Substitutions in a nanobody against an Acidianus HEPN domain protein

The target was a HEPN domain-containing protein from Acidianus.

Target sequence: MMLIRTSAEIYLEEADEFLNKGDLVDACEKYYKAARESIILLAYKYNIHGDNIEDIVTKLAEILGDNIISYWAGASLLYTARKELDAELIKMYRQDVVELVNLANEKFNS

Starting nanobody, numbered sequentially along the chain: QVQLQESGGGLVQAGGSLRLSCAASGRTFSILTMGWFRKAPGKEREFVAAIIHNGWKTYYADSVKGRFAFSRDNAKNTVYLQMNSLKPEDTAVYYCVAALRASGPLRDPENYDYWGQGTQVTVSS

Here is the predicted structure of the unmutated complex.
């Protein structure tokens, strides 16, 4: 069975390409986009609405558990601190983006 | 590296209040998850509170909920633990802690990469 690739997975791959080239700010911005898209896909799946993305994440956590709050915190940091992060820190926070992308892919294909 | 320096500990009577401060230096403060642990003689280190790096969520141990308030001031690279309605059971060395990631178990002391030297809080009856 062929799995459909989400837009979030595509953004994650594009972010990895920027990171591999050493384009750190662009990588951060694309990682954030992958994470944001993952939240949007999950919100669609669970029919969640909110005033802003943190409101949506809070509501999703009631369904999916508090780990999503921590993953979003790390992913949002990639955007807010993008001009200050080195590659090592970006790779660390990339792990939170990967968790969100994988969760969205799992739920979207289920 | 991150260096953490606690202040504000001391002796207080039961029912009283103290405010602990922790100043962080080294890495950018705004990326750190900050927390407090405490250790009383003969007991293991106990989680007290944590605040994730964007300030969005704050967590408390059940034993301190409603009495302690944890806040961060990113402009001053400092966190504050306001401790009200203190009890003799709150007597401990209080450690400021920091982690780069919020996604580990925040109540587990091994999640935290950086530890202050501790400040003694003594609550007399």
């Amino acid at each position: 069975m062929m799995l459909i690739r989400t837009s979030a997975e595509i953004y994650l791959e594009e972010a990895d390409e920027f990171l591999n080239k050493g384009d750190l700010v662009d990588a951060c911005e694309k990682y954030y986009k992958a994470a944001r898209e993952s939240i949007i896909l999950l919100a669609y799946k669970y029919n969640i609405h909110g005033d802003n993305i943190e409101d949506i994440v809070t509501k999703l956590a009631e369904i999916l558990g508090d780990n999503i709050i921590s993953y979003w915190a790390g992913a949002s940091l990639l955007y807010t601190a993008r001009k200050e992060l080195d590659a090592e820190l970006i790779k660390m926070y990339r792990q939170d983006v990967v968790e969100l992308v994988n969760l969205a892919n799992e739920k979207f294909n289920s | 590296q991150v260096q953490l320096q606690e202040s504000g500990g001391g002796l207080v009577q039961a029912g009283g209040s103290l405010r602990l401060s922790c100043a962080a230096s080294g890495r950018t403060f705004s990326i750190l998850t900050m927390g407090w642990f405490r250790k009383a003689p003969g007991k293991e280190r106990e989680f007290v509170a944590a605040i994730i790096h964007n300030g969005w969520k704050t967590y408390y141990a059940d034993s301190v909920k409603g009495r302690f308030a944890f806040s961060r001031d990113n402009a001053k690279n400092t966190v504050y633990l306001q401790m009200n309605s203190l009890k003799p059971e709150d007597t401990a060395v209080y450690y400021c802690v920091a982690a780069l990631r919020a996604s580990g178990p925040l109540r587990d002391p091994e999640n935290y990469d950086y530890w202050g030297q501790g400040t003694q809080v003594t609550v007399s009856s």

Plausible as they may seem, the structures and binding effects described here were all computed, and none was measured.

The first variant, with serine in place of the nanobody's Arg27 and threonine in place of Lys57, was predicted to bind worse than the starting design. In CDR1, Arg27 had only grazed target Leu89, and serine made no lasting contact. In CDR2, Lys57 had rested against target Ile69, which threonine hardly reached, and neighbouring Trp56 lost touch with target Val57. Shorter side chains may have loosened both loops' hold.

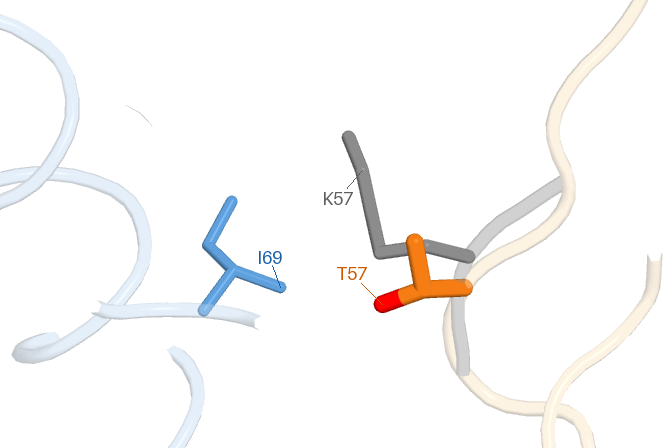
Threonine in place of Lys57 near target Ile69, with the old side chain gray, the new one orange and target residues blue. Dashes in these pictures mark polar contacts in a single prediction; the discussion ignores those that don't recur across predictions.

With aspartate in place of Ser30 and tyrosine in place of Arg101, the nanobody was expected to be a much weaker binder. No reliable pose emerged, leaving only the old contacts as clues. Ser30 had brushed target Leu77, while Arg101 in CDR3 had lain against target Met92, hydrogen-bonded to Gln95 and formed a salt bridge with Asp96. Uncharged tyrosine could not have kept that bridge.

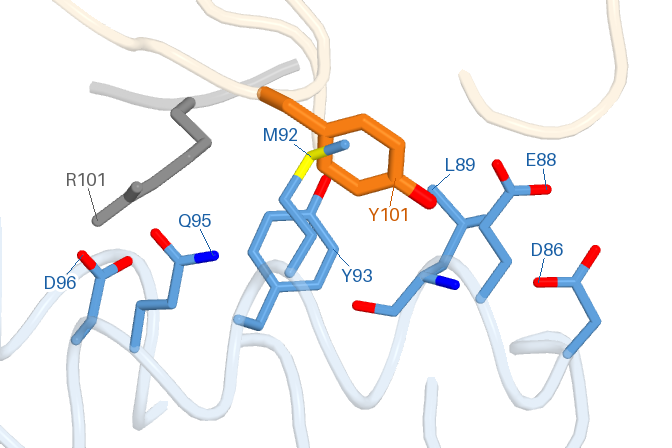
Tyrosine in place of Arg101, laid onto the earlier design's pose, with target residues including Met92, Gln95 and Asp96.

Valine in place of Ile52 and glycine in place of Leu100 were predicted to weaken binding sharply. Ile52 had sat against target Ala73, and Leu100 against target Leu89 and Met92, with its backbone hydrogen-bonded to Tyr93. The variant could not be placed with confidence. Both substitutions removed nonpolar bulk, and glycine may also have made CDR3 floppier.

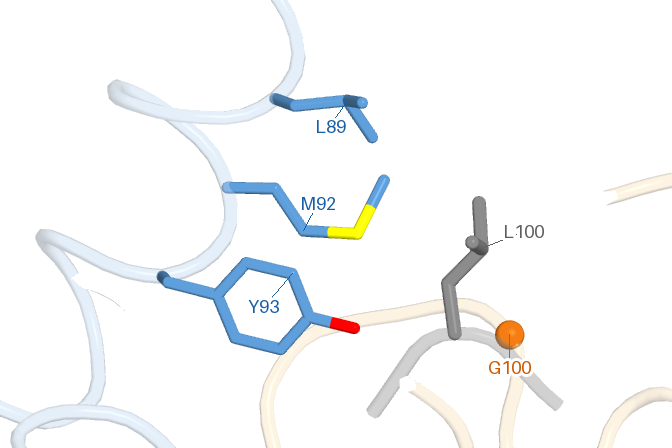
Glycine in place of Leu100, with target Leu89, Met92 and Tyr93.

A variant with phenylalanine in place of Leu100 and glycine in place of Arg101 was predicted to bind far worse, and its position on the target was uncertain. Phenylalanine kept the hydrophobic character suited to target Leu89 and Met92, though in a different shape. Glycine left nothing to reach target Gln95 or Asp96.

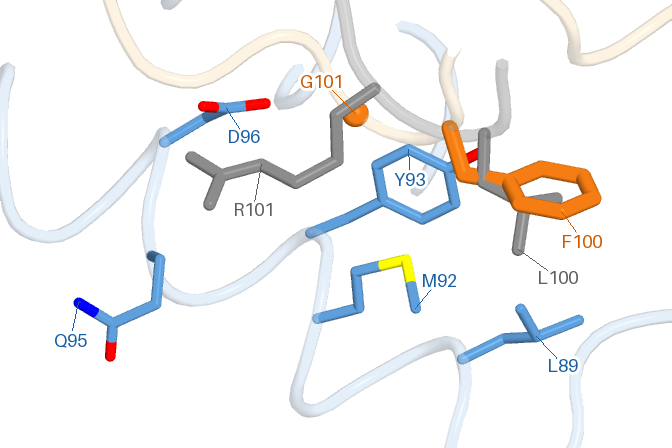
Glycine in place of Arg101 and phenylalanine in place of Leu100, with target Leu89, Met92, Tyr93, Gln95 and Asp96.

When glutamate went in place of Asn54 and asparagine in place of Trp56, the modelled interface deteriorated badly, with no dependable pose. Asn54 had made no stable contact, but Trp56 had spread across target Glu54, Val57, Ile69 and Trp72. A small polar amide was probably poor cover for that largely hydrophobic patch, and the new glutamate may have been repelled by the target's Glu54.

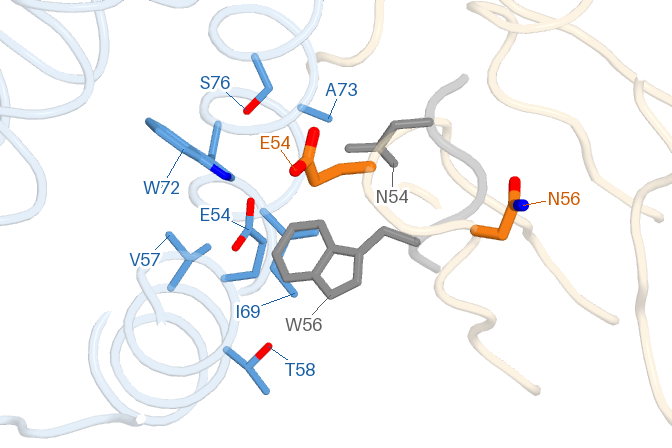
Asparagine in place of Trp56 and glutamate in place of Asn54, with target residues including Glu54, Val57, Ile69 and Trp72.

Isoleucine in place of Arg101 and asparagine in place of Ala102 gave what was expected to be a far weaker binder. It too lacked a trustworthy pose. Isoleucine could not pair with target Asp96, and asparagine may have crowded the spot where Ala102 had nestled against target Ser70 and hydrogen-bonded to it through the backbone.

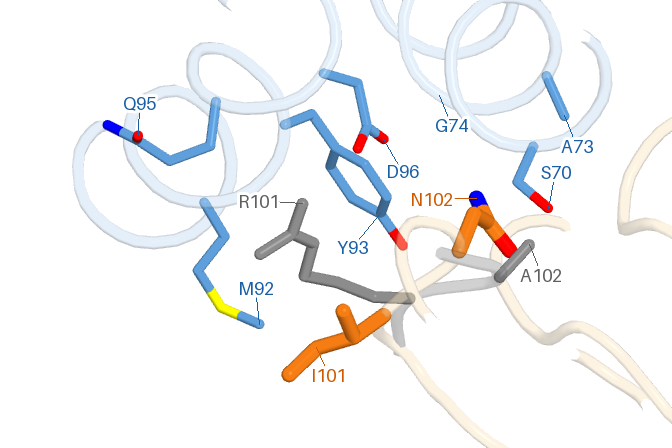
Asparagine in place of Ala102 and isoleucine in place of Arg101, with target residues including Ser70, Met92, Gln95 and Asp96.

The nanobody was predicted to bind much more weakly with lysine in place of Arg27 and arginine in place of His53. The lysine preserved the charge at a marginal contact. His53 had been more involved, lying against target Ala73 and Leu77 and hydrogen-bonding to the Ala73 backbone. Long, charged arginine may have fitted poorly there, though no convincing pose was available to check.

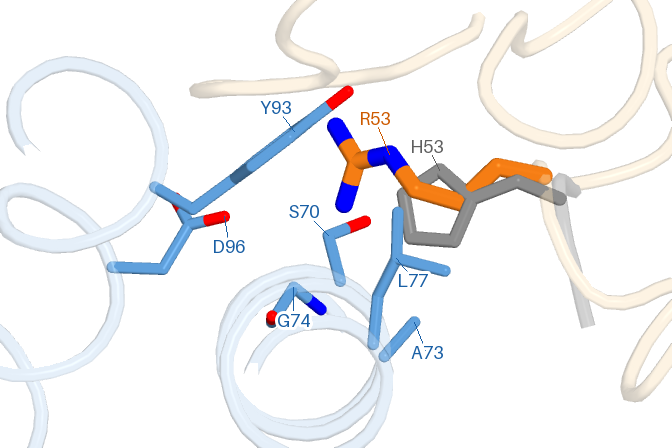
Arginine in place of His53, with target residues including Ala73 and Leu77.

Leucine in place of both Ile31 and Ile52 was predicted to strengthen binding, and this variant became the running best. Leu31 leaned on target Leu77 as isoleucine had. Leu52 only skimmed target Ile69 and Ala73, and the nanobody's Ala102 stopped packing against target Ser70. The contacts did not explain the gain.

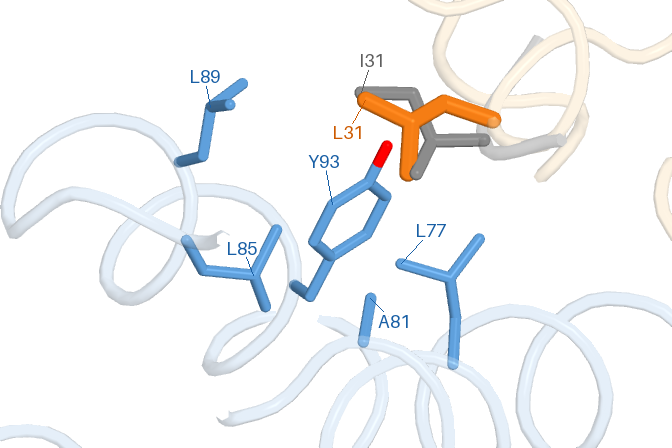
Leucine in place of Ile31, with target residues including Leu77, Leu85 and Leu89.

The modelled interface improved with serine in place of Thr28 and arginine in place of Asp108, and both were carried forward. Thr28 had had no regular partner, whereas serine lightly touched Glu84 in a target loop. Ala102 also settled back against target Ser70. Position 108 made no persistent contact before or after, so any benefit there was presumably indirect, perhaps a positive charge complementing the target's acidic residues.

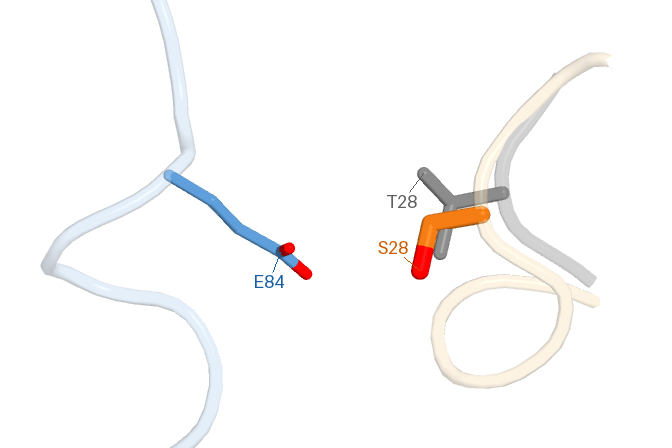
Serine in place of Thr28, with target Glu84.

A variant with serine in place of Asn54 and phenylalanine in place of Gly104 was predicted to bind more tightly and took over as the running best. Serine gave up the faint contacts Asn54 had by then made with target Glu54 and Ser76. Gly104 had merely grazed target Ser70, but the new ring lay against Asp66 and Ile69, and this added buried surface was a likely source of the gain. Elsewhere, Arg27 settled onto target Leu89, Arg101 let go of target Gln95, and Ala102 lost its packing against target Ser70.

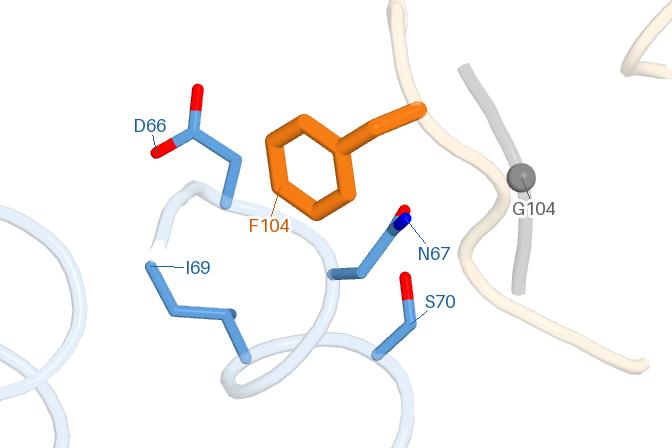
Phenylalanine in place of Gly104, with target Asp66, Asn67, Ile69 and Ser70.

Proline in place of Lys57 and arginine in place of Leu100 were predicted to weaken binding greatly. The contacts gave little sign of it: proline still met target Ile69, and arginine kept the contact with target Met92 and the backbone bond to Tyr93. Arg101 even regained its bond to target Gln95, and Phe104 reached target Asn67. Proline may have strained CDR2, or a charge may have been costly beside the methionine.

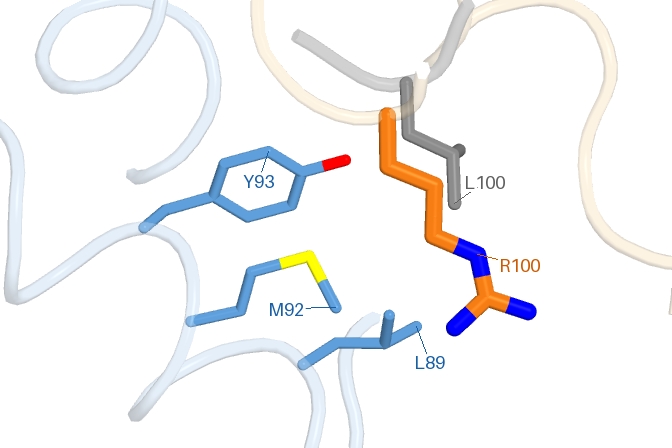
Arginine in place of Leu100, with target Leu89, Met92 and Tyr93.

With glutamate in place of Tyr59 and tyrosine in place of Phe104, predicted binding was about the same, and the running best stood. Glutamate lost Tyr59's light touch on target Ile69. Tyr104 kept the ring against target Asp66 and Ile69, and added packing and a backbone hydrogen bond with Ser70. Either both substitutions mattered little or their effects cancelled.

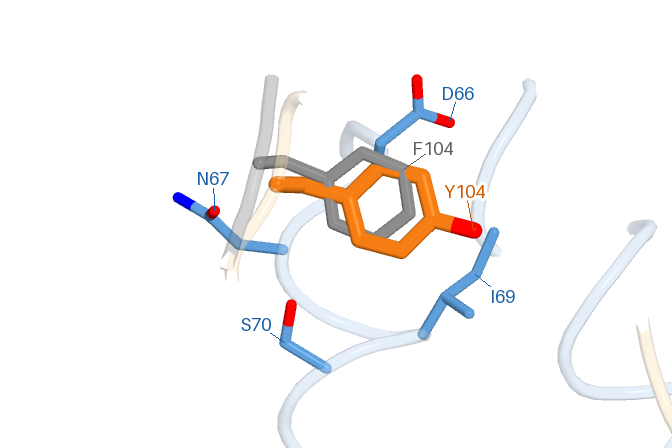
Tyrosine in place of Phe104, with target Asp66, Asn67, Ile69 and Ser70.

Phenylalanine in place of Trp56, together with serine in place of Ala102, was expected to make a much weaker binder. The smaller ring still covered target Glu54, Ile69 and Trp72 but fell short of Val57. Ser102 touched target Ser70 without alanine's backbone hydrogen bond. Either loss could have been responsible.

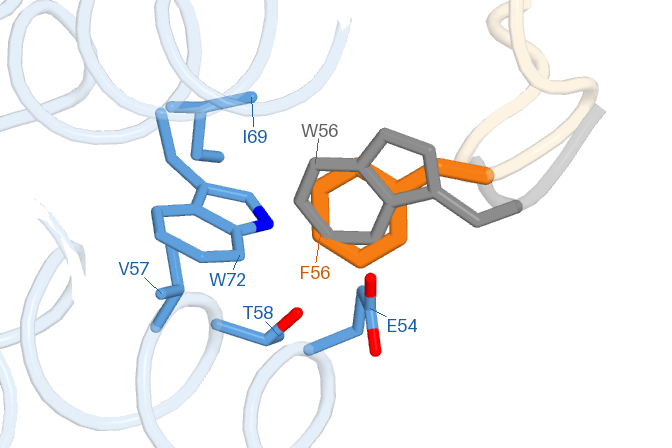
Phenylalanine in place of Trp56, with target Glu54, Val57, Thr58, Ile69 and Trp72.

The nanobody was predicted to bind worse with lysine in place of Ser28 and tyrosine in place of Leu100. In the running best, Ser28 hydrogen-bonded to target Glu84. Despite its complementary charge, lysine lay against target Leu89 instead, and Arg27 lost its contact there. Tyr100 preserved leucine's contacts with target Met92 and Tyr93, so the visible losses were in CDR1.

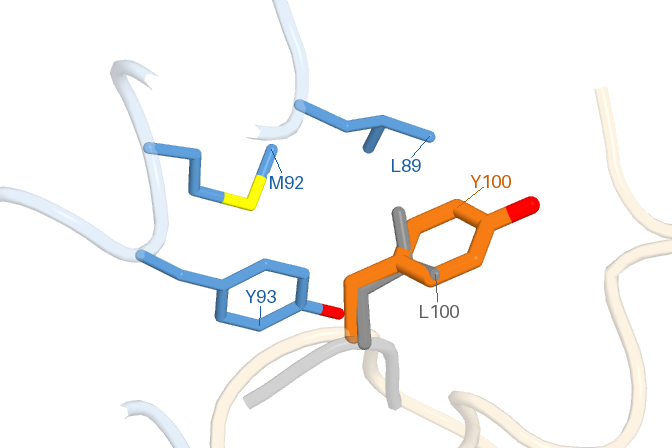
Tyrosine in place of Leu100, with target Leu89, Met92 and Tyr93.

Valine in place of Leu31 and methionine in place of His53 made the modelled interface deteriorate severely. Leu31 had by then shifted onto target Leu85, whereas valine met Leu77 and made a backbone hydrogen bond to Tyr93. Methionine kept histidine's packing against target Ala73 and Leu77 but lost its hydrogen bonds to the Ala73 backbone and Ser76. Lys57 also left target Ile69. Packing alone seemed an inadequate substitute for histidine's polar ring.

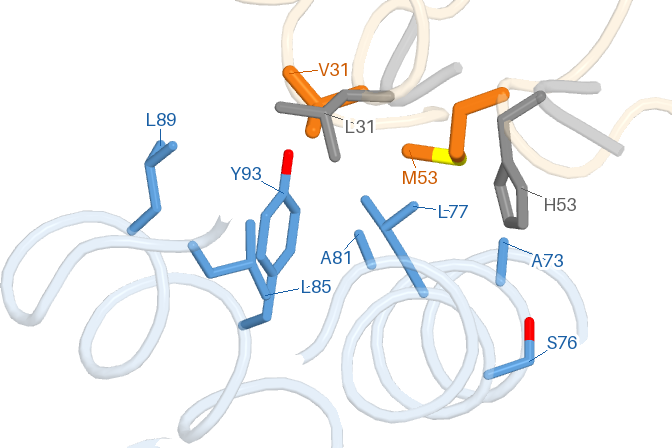
Valine in place of Leu31 and methionine in place of His53, with target residues including Ala73, Ser76, Leu77, Leu85 and Tyr93.

Tryptophan in place of Ser103 and tyrosine in place of Phe104 were predicted to weaken binding. For all its size, tryptophan only brushed target Ser70, as serine had in the running best. Tyr104 lay against target Asp66, Ile69 and Ser70. Arg101 recovered its bond to target Gln95, but Arg27 slipped off target Leu89. Since Tyr104 had appeared earlier without a net loss, tryptophan was the likelier cause.

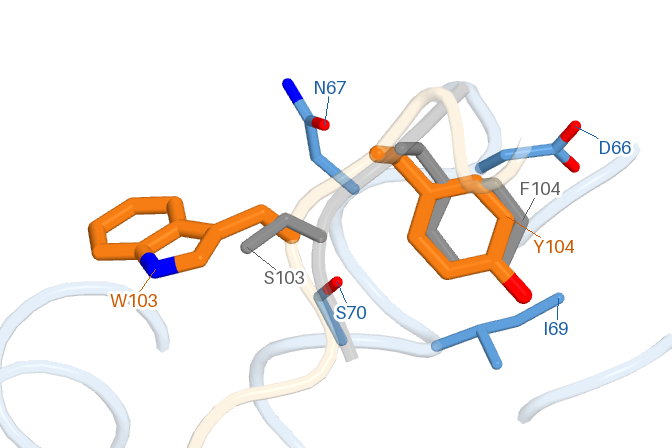
Tyrosine in place of Phe104 and tryptophan in place of Ser103, with target Asp66, Asn67, Ile69 and Ser70.

The best design overall carried Ser28, Leu31, Leu52, Ser54, Phe104 and Arg108. It had a confidently modelled interface and was predicted to bind far better than the starting nanobody.

Final sequence: QVQLQESGGGLVQAGGSLRLSCAASGRSFSLLTMGWFRKAPGKEREFVAAILHSGWKTYYADSVKGRFAFSRDNAKNTVYLQMNSLKPEDTAVYYCVAALRASFPLRRPENYDYWGQGTQVTVSS

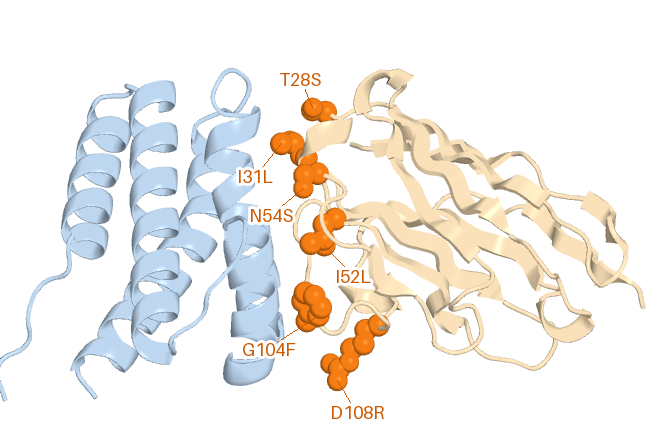
The final complex, with the target pale blue, the nanobody pale orange and side chains that differ from the start as orange spheres.

Substitutions came in pairs, so lessons about single positions remain inferences. In CDR2, the predictions favored a broad tryptophan at 56 over target Glu54, Val57, Ile69 and Trp72, a hydrogen-bonding histidine at 53 beside target Ala73 and Ser76, and lysine at 57 against target Ile69. In CDR3, they favored leucine at 100 on target Met92, arginine at 101 to pair with target Asp96, small alanine at 102 with its backbone bonded to target Ser70, and an aromatic ring at 104 over target Asp66 and Ile69. In CDR1, they favored arginine at 27 along target Leu89, serines at 28 and 30 hydrogen-bonding to target Glu84, and leucine at 31 against target Leu85. They argued against shrinking Trp56, removing the charge at 101, replacing His53 or Leu100, and adding bulk at 102 or 103.